An arginine on a helix of the target, an archaeal DUF1805 domain-containing protein, stood out at a site otherwise rich in hydrophobic strand residues. Every structure and binding effect described here was computed rather than measured.

Target sequence: MEDFYMIEIRPVEIDGTTVVGVKIGNPDFPENPAIVVLIAKRGLVVCRNFDIDALNERNVTAARVKGLTKIEDALKARIESCTSKARALGVAEGMTGKEALMKLQGGS

Starting minibinder, 79 residues: ETIRLNEEEAQKFMLEALQDPEVREEAAQFFSEDELKEMEEELEEGSVSFQDRKHAARYGLLLVAVLRGEIKKLIEENQ

The predicted pose of the binder on its target:
Amino acid sequence: MEDFYMIEIRPVEIDGTTVVGVKIGNPDFPENPAIVVLIAKRGLVVCRNFDIDALNERNVTAARVKGLTKIEDALKARIESCTSKARALGVAEGMTGKEALMKLQGGS
Amino acid sequence: ETIRLNEEEAQKFMLEALQDPEVREEAAQFFSEDELKEMEEELEEGSVSFQDRKHAARYGLLLVAVLRGEIKKLIEENQ
């Protein structure tokens, strides 16, 4: 009934394909979520609360964006760093999150 | 179609999902088996809190890995 943290999971449509958005946050502090992540078929777009160097050491396919308060912000945000596996799929710093997600979803 | 879970529901979901070998195999792409066992023990003990940002990031990643595993199962079941 009362819960300080909510996990929100929902589809996000981008250009004819769908990724999954995940948000963990305290509803009393909506501008400061603990987690925002978008899940594509081959990798992730993550918020700055993730240590991108640690994800790279784990061989995770991930790209990090800055300053997200809601799931949709990731689509327009710029990739600030990415892991080696994300780079192998064509992700690069400076891309929008939408462009990165399309590469992670399995586009060539 | 938004799904909302509280902390307890998310923890139970992750523990149950990790019992499925297909989901566990997907999680193994993110975490070593030693890490998975450690996280399962912490979840079972109830010693995990999403209020701690390190815990939130670690277990947020686990939740993501589990969700990818569950989605993969659903895709395979429809083929």
């Amino acid at each position: 009934m009362e819960d300080f943290y909510m996990i929100e999971i929902r589809p996000v449509e981008i250009d004819g394909t769908t990724v999954v958005g995940v948000k963990i946050g305290n509803p009393d502090f909506p501008e400061n979520p603990a987690i925002v992540v978008l899940i594509a078929k081959r990798g992730l777009v993550v918020c700055r609360n993730f240590d991108i160097d640690a994800l790279n050491e784990r061989n995770v396919t991930a790209a990090r964006v800055k300053g997200l308060t809601k799931i949709e912000d990731a689509l327009k945000a710029r990739i600030e760093s990415c892991t080696s596996k994300a780079r192998a799929l064509g992700v690069a710093e400076g891309m929008t999150g939408k462009e990165a997600l399309m590469k992670l979803q399995g586009g060539s | 179609e938004t799904i909302r879970l509280n902390e307890e529901e998310a923890q139970k979901f992750m523990l149950e999902a990790l019992q499925d070998p297909e989901v566990r195999e997907e999680a193994a792409q993110f975490f070593s088996e030693d890490e998975l066992k450690e996280m399962e023990e912490e979840l079972e003990e109830g010693s995990v809190s999403f209020q701690d940002r390190k815990h939130a990031a670690r277990y947020g990643l686990l939740l993501v890995a589990v969700l990818r595993g569950e989605i993969k199962k659903l895709i395979e079941e429809n083929q």

That arginine, Arg58, formed a salt bridge with binder Glu35. Binder Ile3 and Leu5 paired backbones with target Ile9 and Ile7, while the binder's fourth helix lay against hydrophobic side chains. Substitutions below are all in the binder, each made on the best design so far, the incumbent.

## Variant 1

The T2R/I3F/F30N variant's predicted interaction lost strength against the starting design. Arg2 gained a salt bridge to target Glu8 but sat near target Arg10, where repulsion may have offset it. Phe3 kept the backbone pairing. Asn30 hydrogen-bonded to target Arg58, yet put a polar group against the target's hydrophobic Val60.

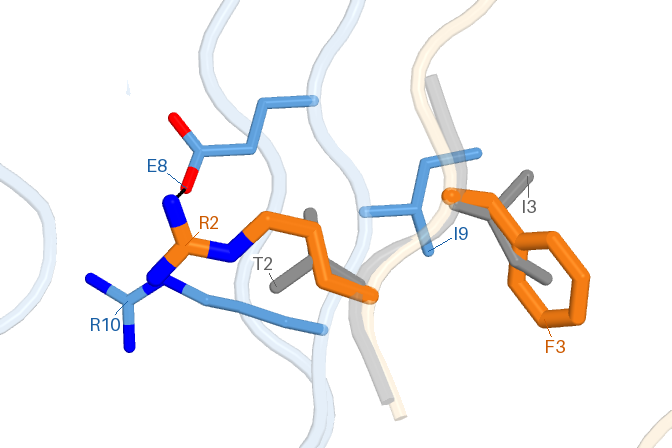
T2R and I3F beside target Glu8, Ile9 and Arg10, with old side chains gray, new ones orange and target residues blue. These views use one predicted model apiece and draw its polar contacts as dashes; a bond that most other predictions lack is treated as absent in the text.

## Variant 2

For I3F/R4Y/F50L/Q51V, predicted binding held about level, and the incumbent stayed. The smaller Leu50 gave up most of the old ring's packing on target Tyr5, Ile7 and Ile24. Perhaps in compensation, Tyr4 settled against target Tyr5 and Glu8, while Val51 shifted to target Met6.

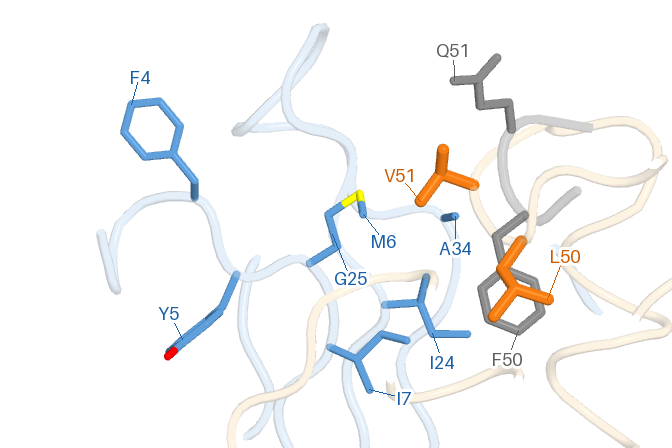
Q51V and F50L near target Tyr5, Met6, Ile7 and Ile24.

## Variant 3

I3T/A10Q/E35K/A56H was strongly unfavorable for predicted binding. No reliable complex emerged, so explanations are inferences: Lys35 reversed the charge facing target Arg58, and Gln10 replaced a methyl group resting on target Ile7 with a longer, polar chain.

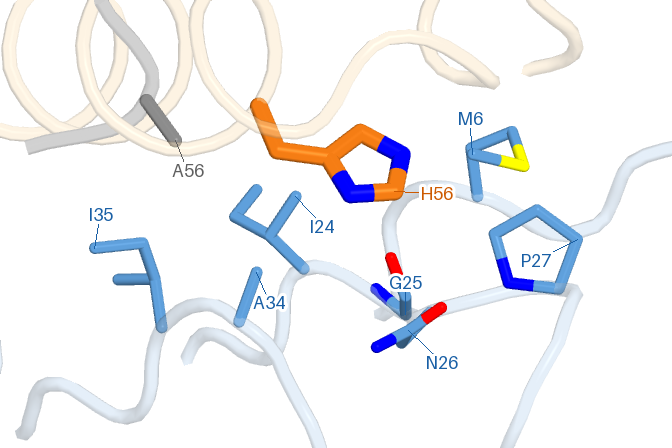
A56H near target Ile24, Ala34 and Ile35.

## Variant 4

Engineered into the incumbent, E7S/G60A tightened predicted binding and was carried forward. Gly60 had only grazed target Ile24, whereas Ala60 met target Phe50, and binder Ala56 now reached target Ile35. Ser7 largely let go of target Tyr5. Alanine may have filled a small gap and steadied the helix, though neither substitution was tested alone.

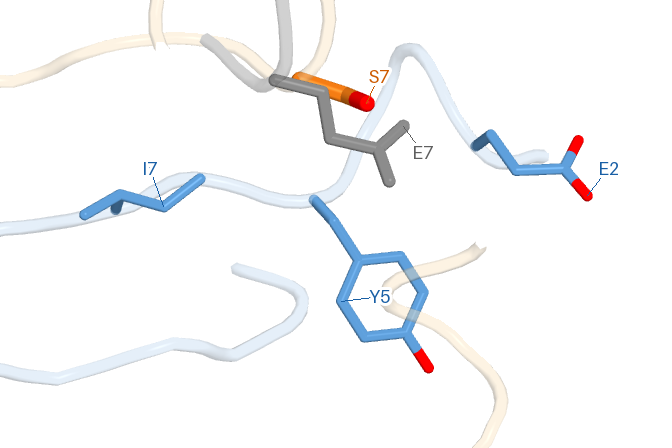
E7S near target Glu2, Tyr5 and Ile7.

## Variant 5

The R53L/A60M/L63R/L67Y variant's modelled binding fell far below the incumbent's, and its placement was uncertain. Leu53 could not reproduce arginine's hydrogen bond to the backbone of target Pro33. Leu63 and Leu67 had both covered target Ile9, probably a poor neighbor for a charged arginine.

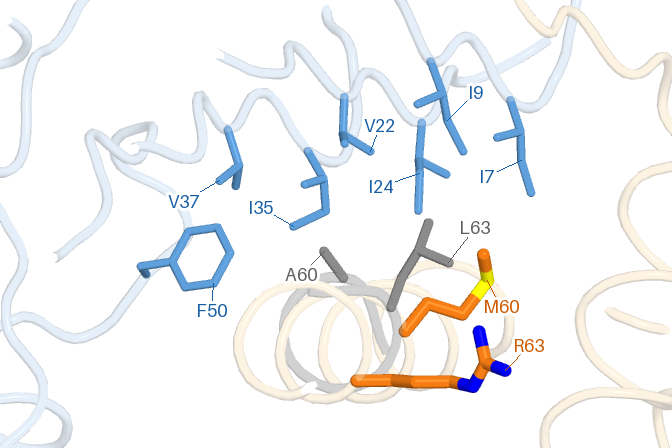
A60M and L63R among target Ile9, Ile24, Ile35 and Phe50.

## Variant 6

T2Q/A60I severely compromised predicted affinity. Gln2 kept threonine's contacts with target Glu8 and Arg10. Ile60 added target Ile24 and Ile35, but binder Phe50 and Ala56 respectively lost those partners, suggesting that the branched side chain displaced existing packing.

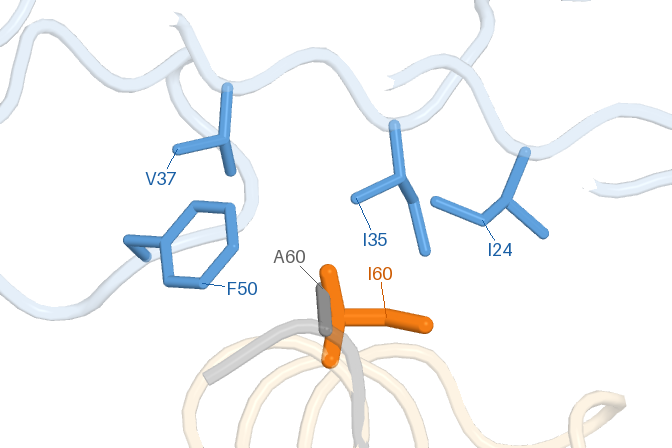
A60I among target Ile24, Ile35, Val37 and Phe50.

## Variant 7

The R4W/A56R variant's computed interaction kept roughly the incumbent's strength, and it was not adopted. Trp4 traded a salt bridge with target Glu8 for packing against it. Arg56 retained target Ile35 and hydrogen-bonded to target Tyr5, so gains and losses may have cancelled.

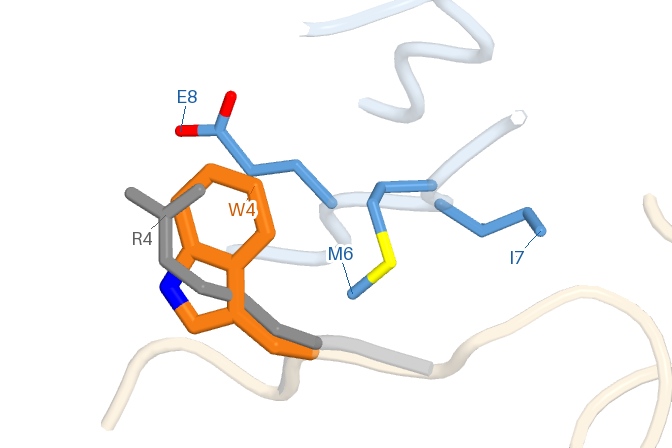
R4W beside target Met6, Ile7 and Glu8.

## Variant 8

For I3V/F31M/A60Y/L61M, predicted binding worsened greatly. Tyr60 left target Phe50 for Ile24, Ala34 and Ile35 and hydrogen-bonded to target Asn26, while Met61 lost target Leu55. The whole binder shifted, as though the ring needed more room than was available. Val3 and Met31 behaved like their predecessors.

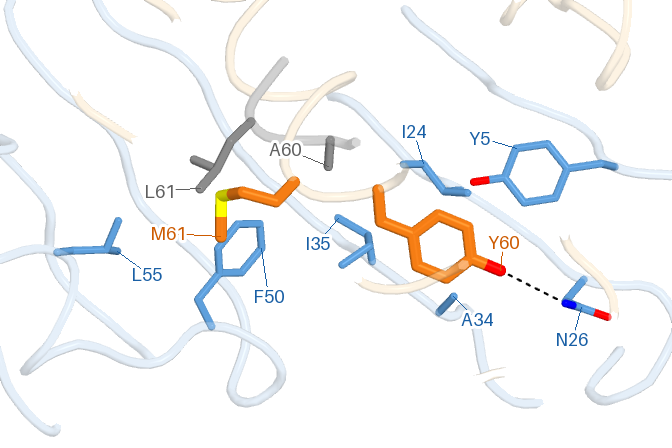
A60Y and L61M near target Asn26, Ile35, Phe50 and Leu55.

## Variant 9

L61R/L63M had a very unfavorable effect on computed binding. Arg61 kept target Phe50 but lost target Leu55, and Met63 came away from target Ile9. The leucines probably fitted these nonpolar patches better than longer, more flexible chains.

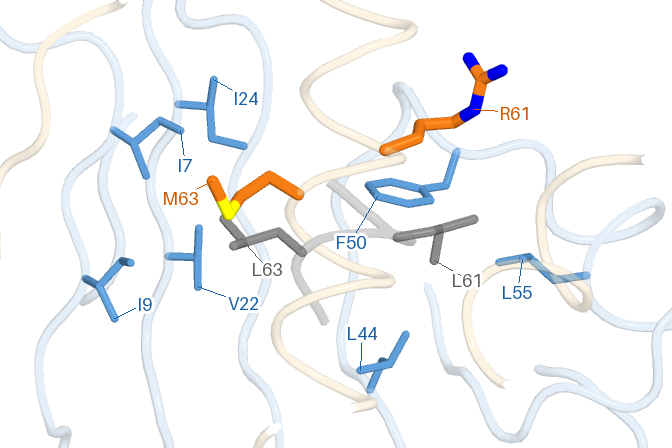
L61R and L63M near target Ile9, Phe50 and Leu55.

## Variant 10

Introduced into the incumbent, F30Y/L63A sharply loosened predicted binding. Tyr30 preserved the contacts with target Leu44, Arg58 and Val60, whereas Ala63 no longer reached target Ile9. That points toward the shortened side chain, although a cost from tyrosine's hydroxyl cannot be excluded.

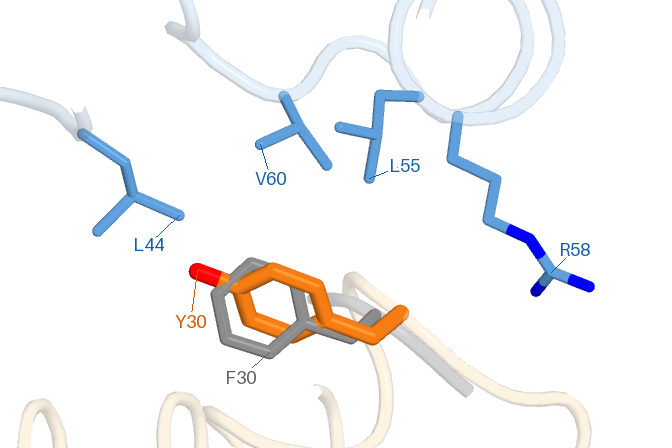
F30Y beside target Leu44, Arg58 and Val60.

## Variant 11

In predicted binding, I3V/N6M underperformed the incumbent by a wide margin and gave no dependable pose. Ile3 had paired with target Ile9 through its backbone, and Asn6 had only brushed the target, so the contacts do not explain the loss.

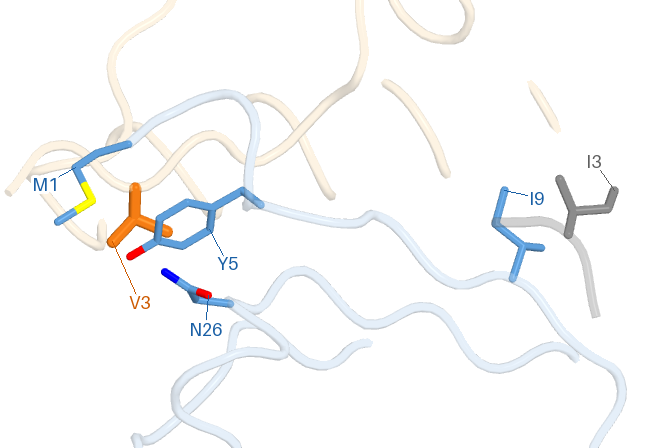
I3V laid onto the earlier design's pose, with target Tyr5, Ile9 and Asn26.

## Variant 12

F50Y/Q51L/A60F/L61M heavily compromised expected affinity, and the binder could not be placed with confidence. Crowding where Ala60 had met target Phe50 would fit the other bulky replacements there. However, the residues touching target Tyr5, Ile24 and Leu55 also changed.

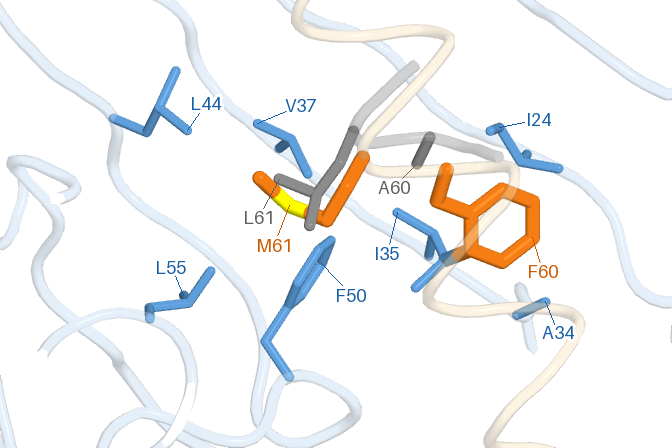
A60F and L61M near target Ile35, Phe50 and Leu55.

## Variant 13

The L5M/S49D/Q51G variant's predicted interaction gained strength, making it the incumbent. Met5 kept the backbone bond to target Ile7, Asp49 made no lasting contact, and Gly51 mostly released target Tyr5. Binder Ala56 gained target Ile24 while Leu63 lost target Ile9, leaving no clear cause for the improvement.

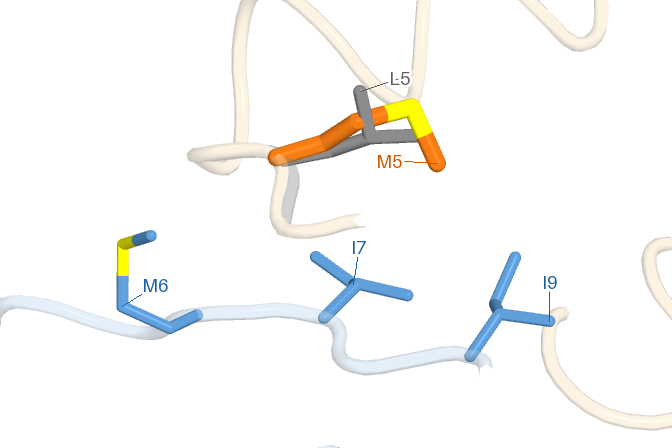
L5M beside target Met6, Ile7 and Ile9.

## Variant 14

For R53T/L61Q, modelled binding worsened substantially. Thr53 stayed on target Asn49 but lost the hydrogen bond and packing with target Pro33. Gln61 kept target Leu55 but lost target Phe50. An amide in that hydrophobic patch may have been costly, as may threonine's poor fit to helices.

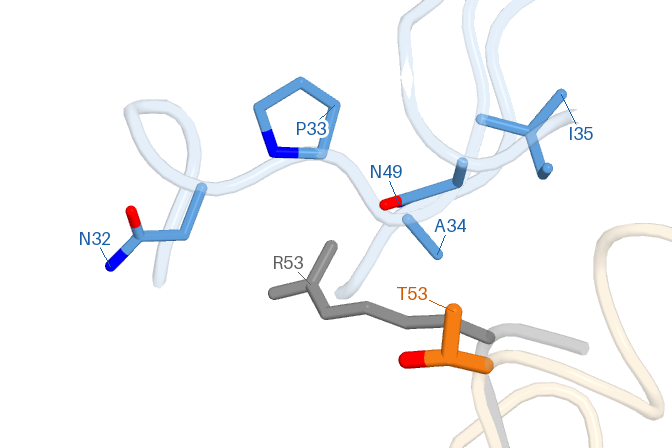
R53T near target Asn32, Pro33 and Asn49.

## Variant 15

M5S/F31L was unfavorable for predicted binding. Ser5 retained the backbone bond to target Ile7, and Leu31, like phenylalanine, only skimmed target Arg58. These contacts explain little, though both substitutions removed nonpolar bulk that may have supported the binder's fold.

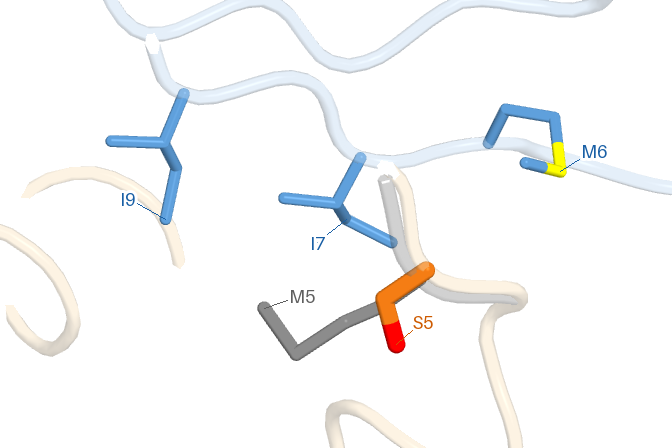
M5S beside target Met6, Ile7 and Ile9.

## Variant 16

Built into the incumbent, E1N/Q29K tightened computed binding and was kept. Both positions remained peripheral, Asn1 near target Arg10 and Pro11, and Lys29 near target Arg58. The benefit may have been indirect: binder Leu63 regained target Ile9, and Arg68 hydrogen-bonded to the backbone of target Ala40.

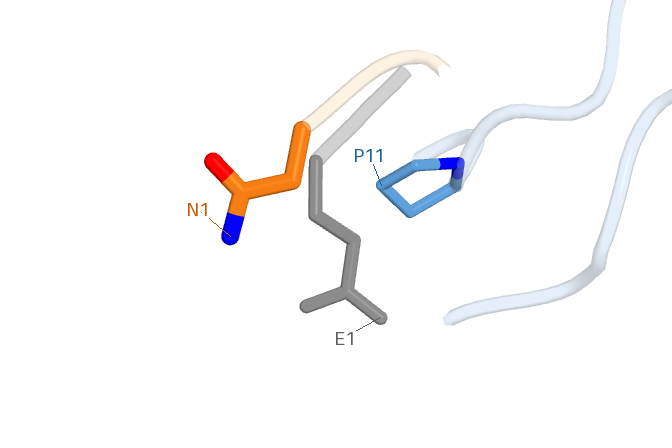
E1N beside target Pro11.

## Variant 17

The N1I/I3S/F30Q/G51W variant's predicted binding trailed far behind the incumbent's. Gln30 kept the backbone hydrogen bond with target Arg58 but lost the ring's packing on target Leu44 and Val60. Ser3 maintained strand pairing, and Trp51 reached target Tyr5. Lost hydrophobic contact, including binder Leu63 on target Ile9, plausibly outweighed that addition.

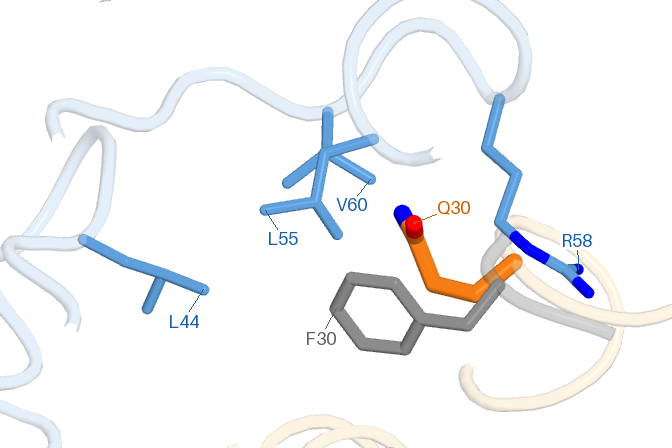
F30Q beside target Leu44, Arg58 and Val60.

## Variant 18

Q19K/A28G/E42A/R53H boosted predicted affinity and was carried forward. His53 kept target Asn49 but lost target Pro33, Gly28 dropped a backbone hydrogen bond to target Arg58, and positions 19 and 42 stayed off the interface. Gains elsewhere may account for the result: binder Ser7 paired backbones with target Tyr5, while Phe31 and Ala60 met target Arg58 and Ile35, respectively.

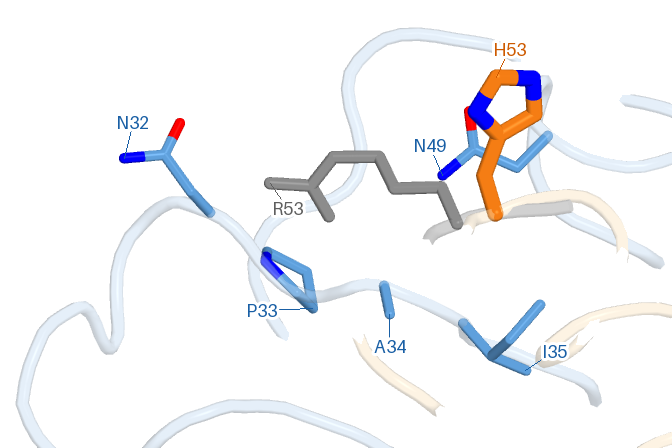
R53H near target Asn32, Pro33 and Asn49.

## The resulting design

Variant 18 was the best overall, with a confidently modelled interface and far better predicted binding than the start. It added its substitutions to E7S/G60A, L5M/S49D/Q51G and E1N/Q29K.

Final sequence: NTIRMNSEEAQKFMLEALKDPEVREEAGKFFSEDELKEMEEALEEGSVDFGDHKHAARYALLLVAVLRGEIKKLIEENQ

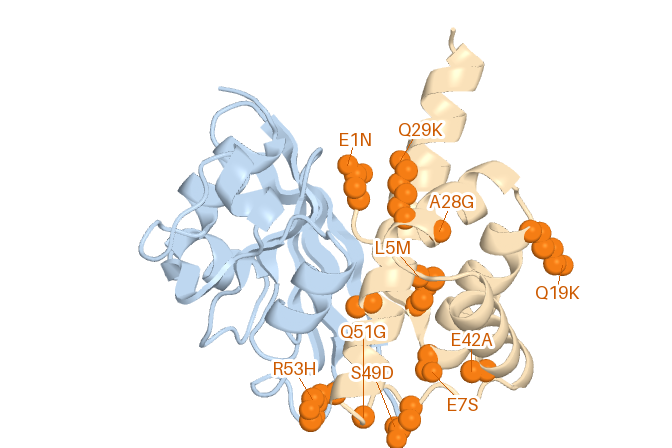
The final complex, with the target pale blue, the binder pale orange and side chains differing from the start as orange spheres.

The predictions favored backbone pairing from binder positions 3, 5 and 7 to target Ile9, Ile7 and Tyr5, alongside a hydrophobic helix face. On that face, Leu61 met target Leu55, Leu63 and Leu67 covered target Ile9, and Val64 rested on target Ile39 and Leu44. Around target Arg58 and Val60, they favored keeping aromatic Phe30 and Phe31 and acidic Glu35. Position 53 accepted histidine against target Asn49, so arginine's hydrogen bond appeared dispensable.

Binder position 60 did best as alanine. The changes to avoid were anything larger there and replacement of binder Phe30, Leu61 or Leu63. Every variant carrying such a change lost predicted binding, although each also carried other substitutions.